# Fitting a helical minibinder to a nuclear transport factor 2 family protein

How does a binder grip a surface that mixes small residues, prolines, aromatic rings and charges? Burying its nonpolar atoms is favorable, but any polar group that loses contact with water needs a new partner. That is the problem posed by this site on a nuclear transport factor 2 family protein from Mesorhizobium.

Target sequence: MSQTDEGLISAAVERYILAMSVADEEGLRSIFHPSASVIGNYQNAVEWLSVDAYVGEVLGAGLPPNHGPSWTISLIDVTNDAGIVKIENEFGSMKFTDYLSLLKISGEWKIVSKLYHLHQ

Starting minibinder, 76 residues: VPEETQRRLVRIFDAAAAERASHPGLRLGADLLVHYTEAFRESGDEADREDALFYVRRAIKALPRELRREAEERLQ

Every structure and every effect on binding described here comes from computation, not experiment. Substitutions are always in the binder. Each variant is compared with the parent sequence, the best design so far, and is carried forward only if it improves on it.

## The binder's helices

Problem: The starting design has no reliable placement on the target, so the partners of its Tyr55, in helix 3, are unknown. Does Y55L compromise recognition of the target?

Solution: Yes, predicted recognition is compromised. The variant cannot be placed reliably either, so no contact explains the cost of losing the ring and hydroxyl.

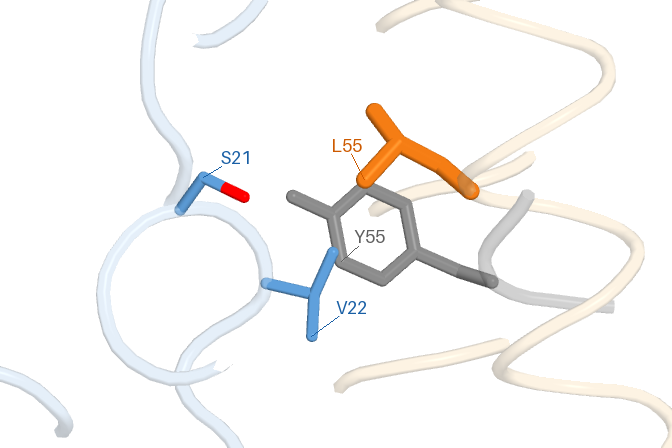
Y55L is shown near target Ser21 and Val22, with the old side chain gray, the new one orange and target residues blue. Throughout, dashed lines are the polar contacts of just the one model drawn; the description keeps to bonds found in a majority of the models.

Problem: F54Y adds a hydroxyl to the neighboring ring in helix 3, whose partners are also unknown. Good idea or bad idea for binding?

Solution: Neither, really. Predicted binding holds about steady, the placement remains uncertain, and the parent sequence keeps Phe54.

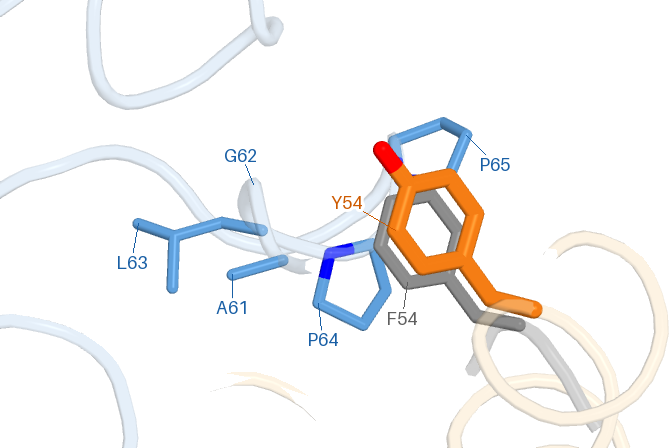
F54Y is shown beside target residues Ala61 through Pro65.

Problem: R20F removes a charge from helix 1, and Y36F removes a hydroxyl from helix 2. Neither old residue has known contacts. Would the pair be a step backward?

Solution: No, a predicted step forward, and both enter the parent sequence. The binder now settles into a defined position, with its Phe36 against target Pro64, His67 and Gly92, while its Phe20 makes no consistent contact. A less polar ring may suit that patch, but neither substitution is tested alone.

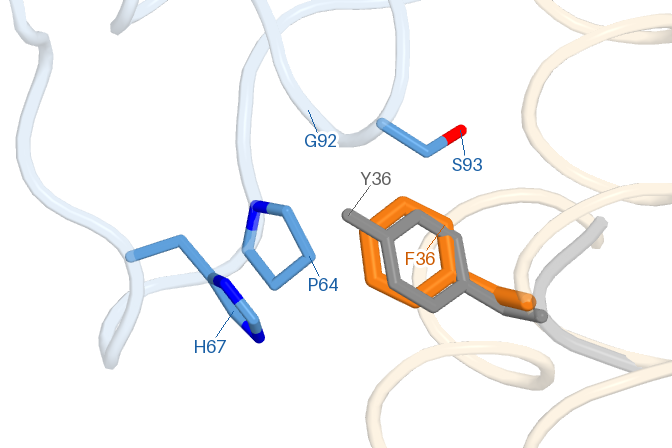
Y36F is shown with target Pro64, His67, Gly92 and Ser93.

## Where helices 2 and 3 meet the target

Problem: In helix 2, binder Gly25 hydrogen-bonds through its backbone to target Glu57. Binder Asp31 rests against target Tyr42 and hydrogen-bonds to it and to Gln43. How do G25H and D31V look for binding?

Solution: Very poor; predicted binding deteriorates sharply, and the binder loses its defined position. Valine cannot reproduce aspartate's side-chain hydrogen bonds, a plausible cause, although replacing the glycine may also matter.

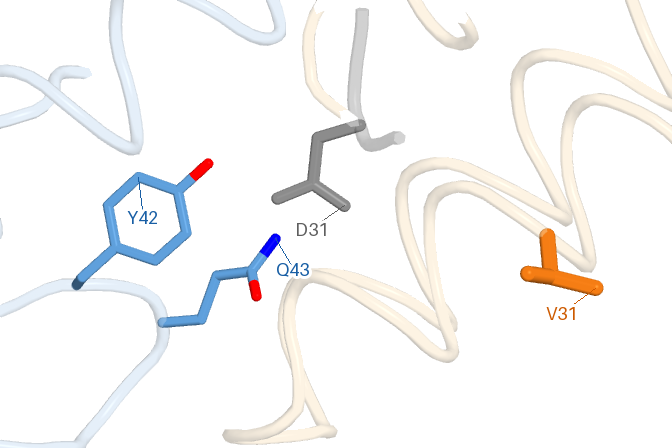
D31V is shown with target Tyr42 and Gln43.

Problem: Binder Asp31 bonds to target Tyr42 and Gln43. Binder Tyr55 lies against target Ala61, Gly62 and Pro64 and hydrogen-bonds to the Gly62 backbone. How do D31Y and Y55I change binding?

Solution: They severely erode predicted binding, leaving no dependable model of the complex. Two hydrogen-bonding side chains change at once, so the blame cannot be divided.

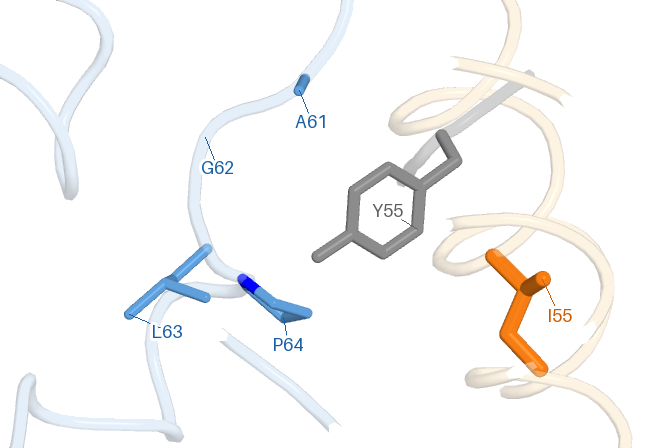
Y55I is shown with target Ala61, Gly62, Leu63 and Pro64.

Problem: Binder Arg58, in helix 3, runs along target Leu59, Gly60 and Ala61 and hydrogen-bonds to the Ala61 backbone. Is R58H bad news for binding?

Solution: Yes, predicted binding suffers, and the placement becomes uncertain. Histidine's shorter, stiffer side chain may be unable to reach the same backbone partner.

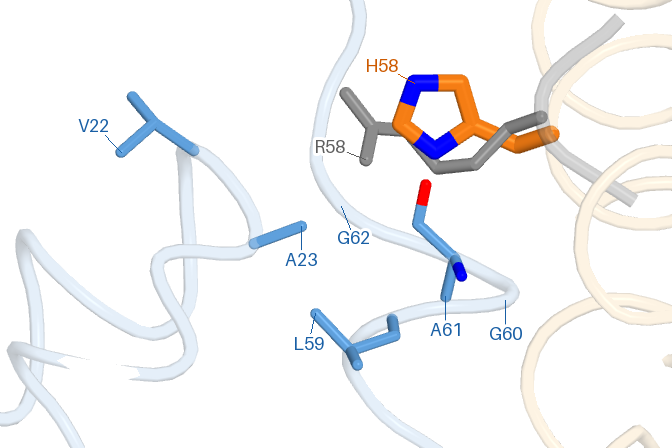
R58H is shown with target Val22, Ala23 and Leu59 through Gly62.

Problem: Binder Phe36 touches target Pro64, His67 and Gly92. Does F36M, which trades the ring for a flexible chain, compromise recognition?

Solution: No, predicted recognition is essentially unaffected, and Phe36 stays. Binder Met36 finds no lasting partner, and binder Tyr55 loses its contact with target Ala61 and its bond to Gly62. Binder Leu28, however, now reaches target Phe91, which may compensate. A ring at position 36 appears dispensable.

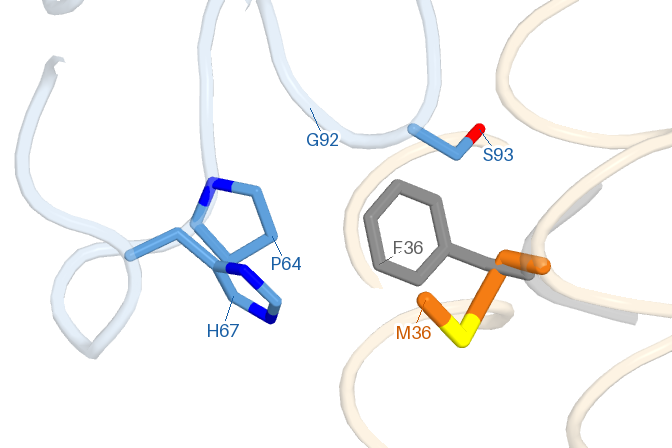
F36M is shown with target Pro64, His67, Gly92 and Ser93.

Problem: Binder Leu32, in helix 2, nestles among target Ala61, Phe91, Gly92 and Met94, while binder Arg58 bonds to the target's Ala61 backbone. Are L32R and R58Y together a good idea or a bad one?

Solution: A bad one; predicted binding drops steeply, and no clear binding arrangement remains. A charge in a nonpolar patch is probably costly, and tyrosine may miss the backbone bond, but their effects are not separated.

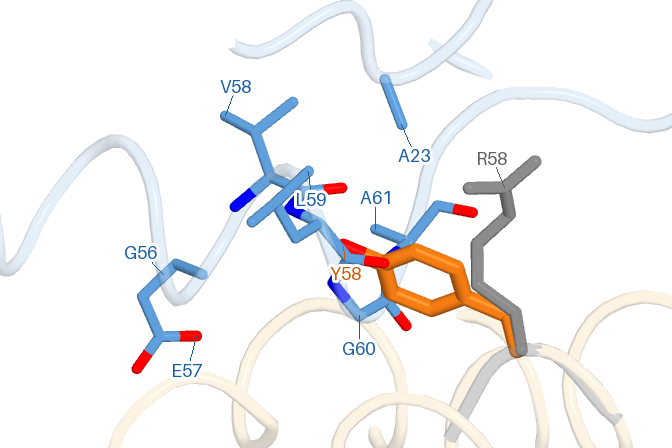
R58Y is shown with target Ala23 and Gly56 through Ala61.

Problem: R58Q puts a neutral amide where the binder's arginine meets target Leu59, Gly60 and Ala61. Would it be a step backward?

Solution: No, a predicted step forward, and Gln58 joins the parent sequence. It keeps both the packing and the backbone bond at target Ala61. Elsewhere, binder Asp51 gains contact with target His67, while binder Gly25 and Phe36 let go of target Glu57 and Pro64, respectively. A flexible hydrogen-bond donor seems to suit this position better than a ring, and it need not be charged.

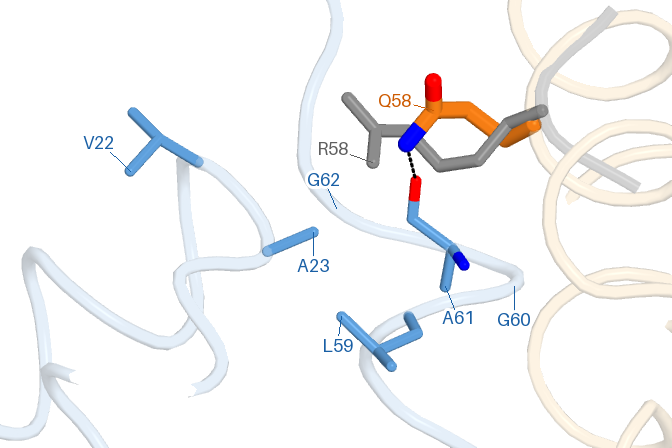
R58Q is shown with target Val22, Ala23 and Leu59 through Gly62.

## Around target Pro64 and Phe91

Problem: Binder Phe54 covers the target loop from Gly62 to Pro65. Binder Tyr55 touches target Ala61 and Pro64 and bonds to the Gly62 backbone. How do F54L and Y55N look for binding?

Solution: Very poor; modelled binding deteriorates greatly, and the binder can no longer be placed with confidence. Removing both rings probably strips away much of the surface that fits this loop.

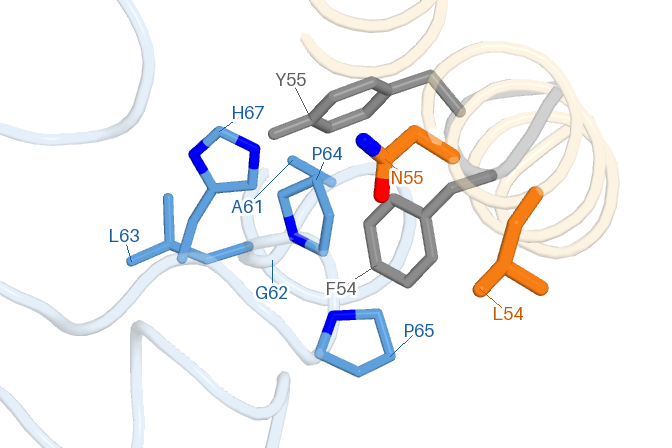
F54L and Y55N are shown with target Ala61 through Pro65 and His67.

Problem: Y55W enlarges the binder ring that meets target Ala61, Gly62 and Pro64. Briefly, how does it change binding?

Solution: It erodes predicted binding severely, with no settled placement. Aromatic character alone seems insufficient: tryptophan is bulkier and cannot put a hydrogen-bond donor where tyrosine holds its hydroxyl.

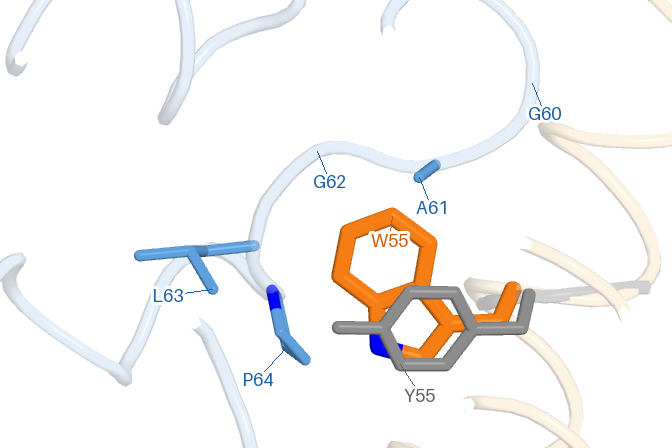
Y55W is shown with target residues Gly60 through Pro64.

Problem: F54I replaces the binder ring lying across target Gly62, Leu63, Pro64 and Pro65 with a branched hydrocarbon. Is that bad news for binding?

Solution: Yes, predicted binding suffers badly, and the complex is no longer well defined. Flat rings often stack well against prolines. Such a preference would fit this loss, the earlier loss involving leucine, and the tolerance of tyrosine in the starting design.

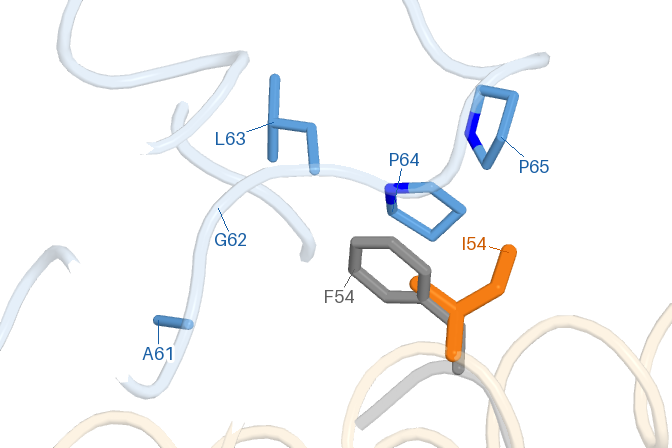
F54I is shown with target residues Ala61 through Pro65.

Problem: In the current parent sequence, Leu32 sits against target Phe91 and Met94. Does L32I, which moves the side chain's branch point, compromise recognition?

Solution: Yes, recognition is predicted to weaken. Binder Ile32 keeps target Phe91 but exchanges Met94 for Gly92, and binder Asp51 loses contact with target Pro64. Since the two side chains are similarly nonpolar, shape is the likely difference.

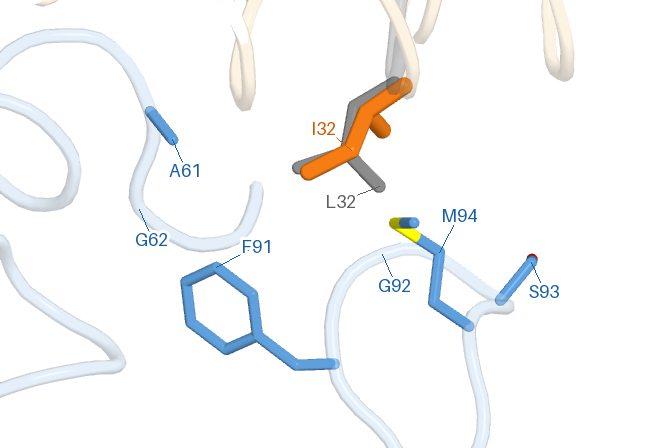
L32I is shown with target Ala61, Gly62 and Phe91 through Met94.

## The binder surface beyond the contact patch

Problem: Binder Glu38 and Ala39, in helix 2, have no regular contact with the target. Would E38R with A39R be a step backward?

Solution: No, predicted binding takes a step forward, and both are kept. Neither arginine finds a consistent target partner, so contacts do not explain the gain. Added positive charge might complement the acidic target from a distance.

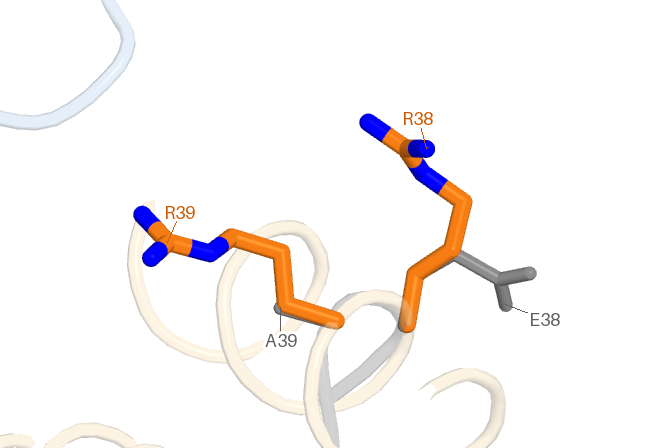
E38R and A39R are shown, with no target residue near enough to draw.

Problem: Binder Leu75, near the end of helix 3, also lacks a steady partner on the target. Would L75Q set this binder back?

Solution: No, predicted binding advances, and Gln75 enters the parent sequence despite making no steady contact itself. Binder Arg65 gains a salt bridge to target Glu25, and binder Phe36 and Gln58 pick up target His67 and Gly60, respectively. Binder Arg27 and Leu28 lose their backbone bonds to target Glu57. The binder may sit a little differently, though how this distant substitution would cause that is unclear.

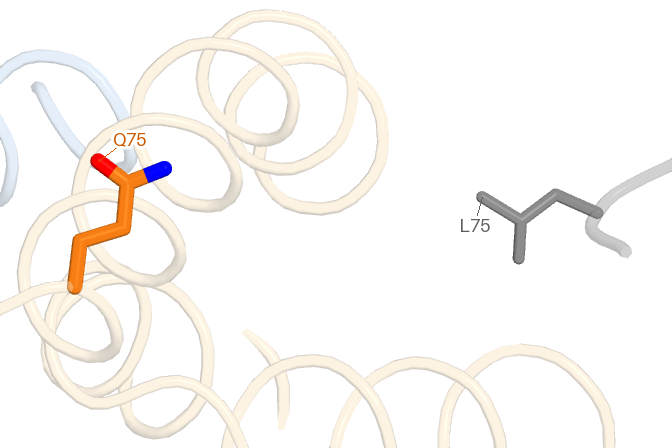
L75Q is shown, with no target residue near enough to draw.

## Facing target Gly60

Problem: Binder Gly29, in helix 2, only grazes target Gly60 and Ala61. How does G29L look for binding?

Solution: Very poor; computed binding falls sharply, and the placement becomes unreliable. The absence of a side chain probably lets the two helices approach closely, and leucine may wedge them apart.

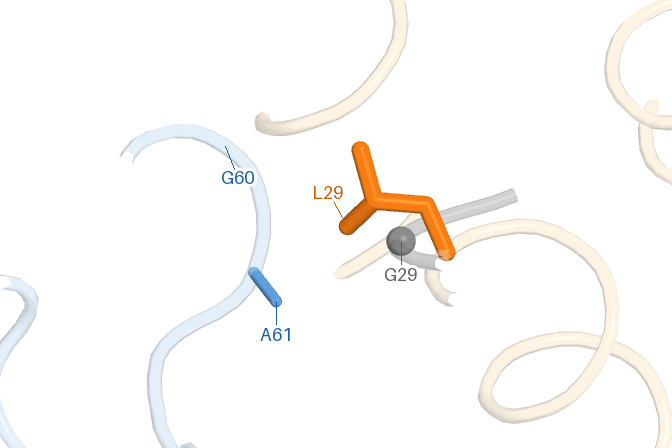
G29L is shown with target Gly60 and Ala61.

Problem: Binder Tyr55 contacts target Ala61, Pro64 and the Gly62 backbone. One turn along helix 3, binder Ala59 just brushes target Gly60. In short, how do Y55M and A59R change binding?

Solution: They greatly erode predicted binding. Binder Arg59 lies against target Gly60 and Ala61 and bonds to the Gly60 and Gly62 backbones, but binder Met55 retains only target Pro64. Binder Gln58 loses its bond to target Ala61, and binder Phe54 slips off target Gly62. The new contacts apparently cannot repay those lost.

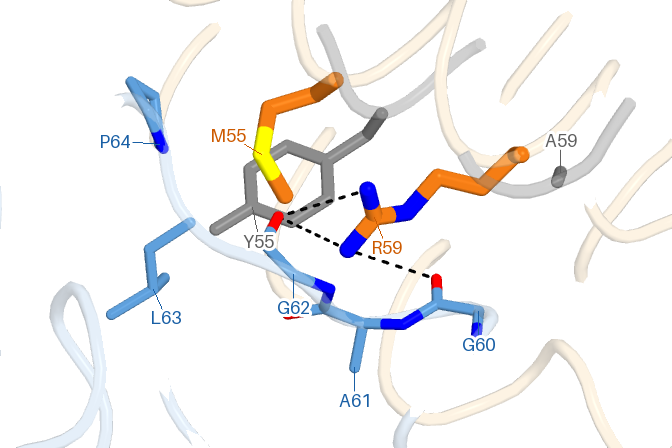
Y55M and A59R are shown with target residues Gly60 through Pro64.

Problem: Binder Ala62, in helix 3, makes only glancing contact with target Leu59 and Gly60. Is A62V bad news for binding?

Solution: No, the prediction is neutral, and the alanine stays. Valine rests more fully on both residues, but binder Gln58 and Arg65 lose packing against target Ala61 and Gly56, respectively. The changes may cancel.

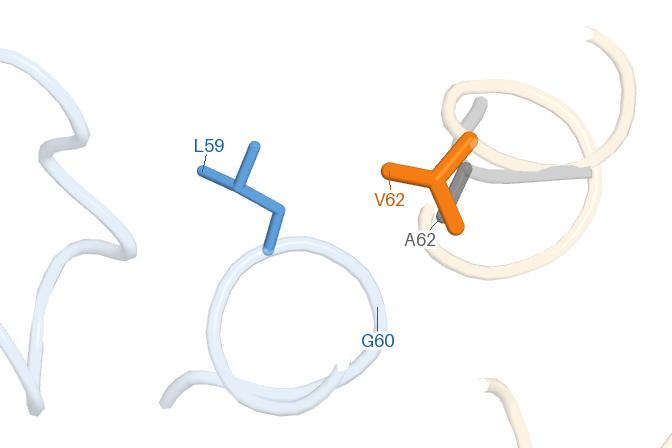
A62V is shown with target Leu59 and Gly60.

Problem: In helix 3, binder Leu53 has no consistent target partner, and binder Ala59 scarcely reaches target Gly60. Do L53E and A59R compromise recognition?

Solution: Yes, predicted recognition is compromised. Neither new side chain holds a target contact. Binder Leu28 and Phe36 gain interactions, while binder Asp51, Gln58 and Arg65 lose packing against target His67, Ala61 and Gly56, respectively. Helix 3 may sit less snugly, through either substitution.

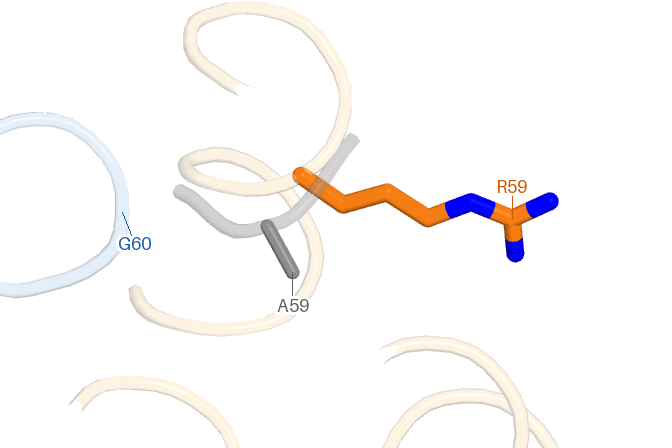
A59R is shown with target Gly60.

## The whole interface

The best design carries R20F, Y36F, E38R, A39R, R58Q and L75Q. It is predicted to bind far better than the starting design, with a confidently modelled interface.

Final sequence: VPEETQRRLVRIFDAAAAEFASHPGLRLGADLLVHFTRRFRESGDEADREDALFYVRQAIKALPRELRREAEERQQ

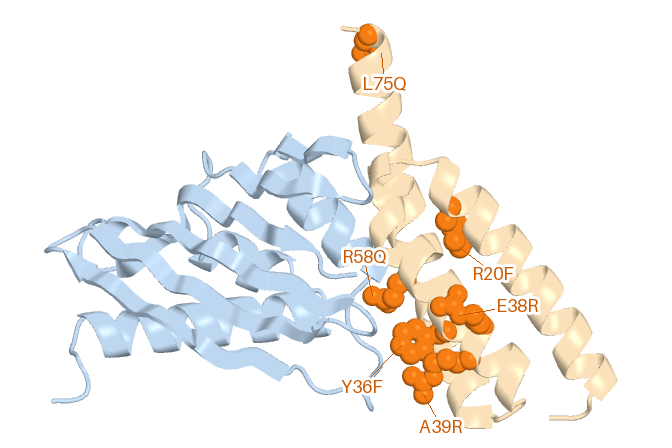
The final complex shows the target in pale blue and the binder in pale orange, with side chains that differ from the start as orange spheres.

The predictions favor a binder that covers the target's Gly60 to Pro65 stretch and hydrogen-bonds to its backbone. On binder helix 3, that means a flat ring at 54 over the target prolines, tyrosine at 55 for target Gly62, and a flexible donor at 58, preferably glutamine, for target Ala61. Binder Asp51 and Arg65 add polar links to target His67 and Glu25, though neither is tested by substitution.

On binder helix 2, the predictions favor glycine at 29, aspartate at 31 for target Tyr42 and Gln43, and leucine at 32 for target Phe91 and Met94. The evidence for aspartate comes only from paired substitutions. Binder position 36 accepts phenylalanine or methionine, and away from the contacts, the arginine pair at 38 and 39 and glutamine at 75 are favored for uncertain reasons.

The predictions argue against bulk at binder position 29, rings at 58, and losing the ring at 54. Even modest exchanges, such as isoleucine at 32 or tryptophan at 55, weaken predicted binding, which suggests that this target needs the right side-chain shape as well as the right chemistry.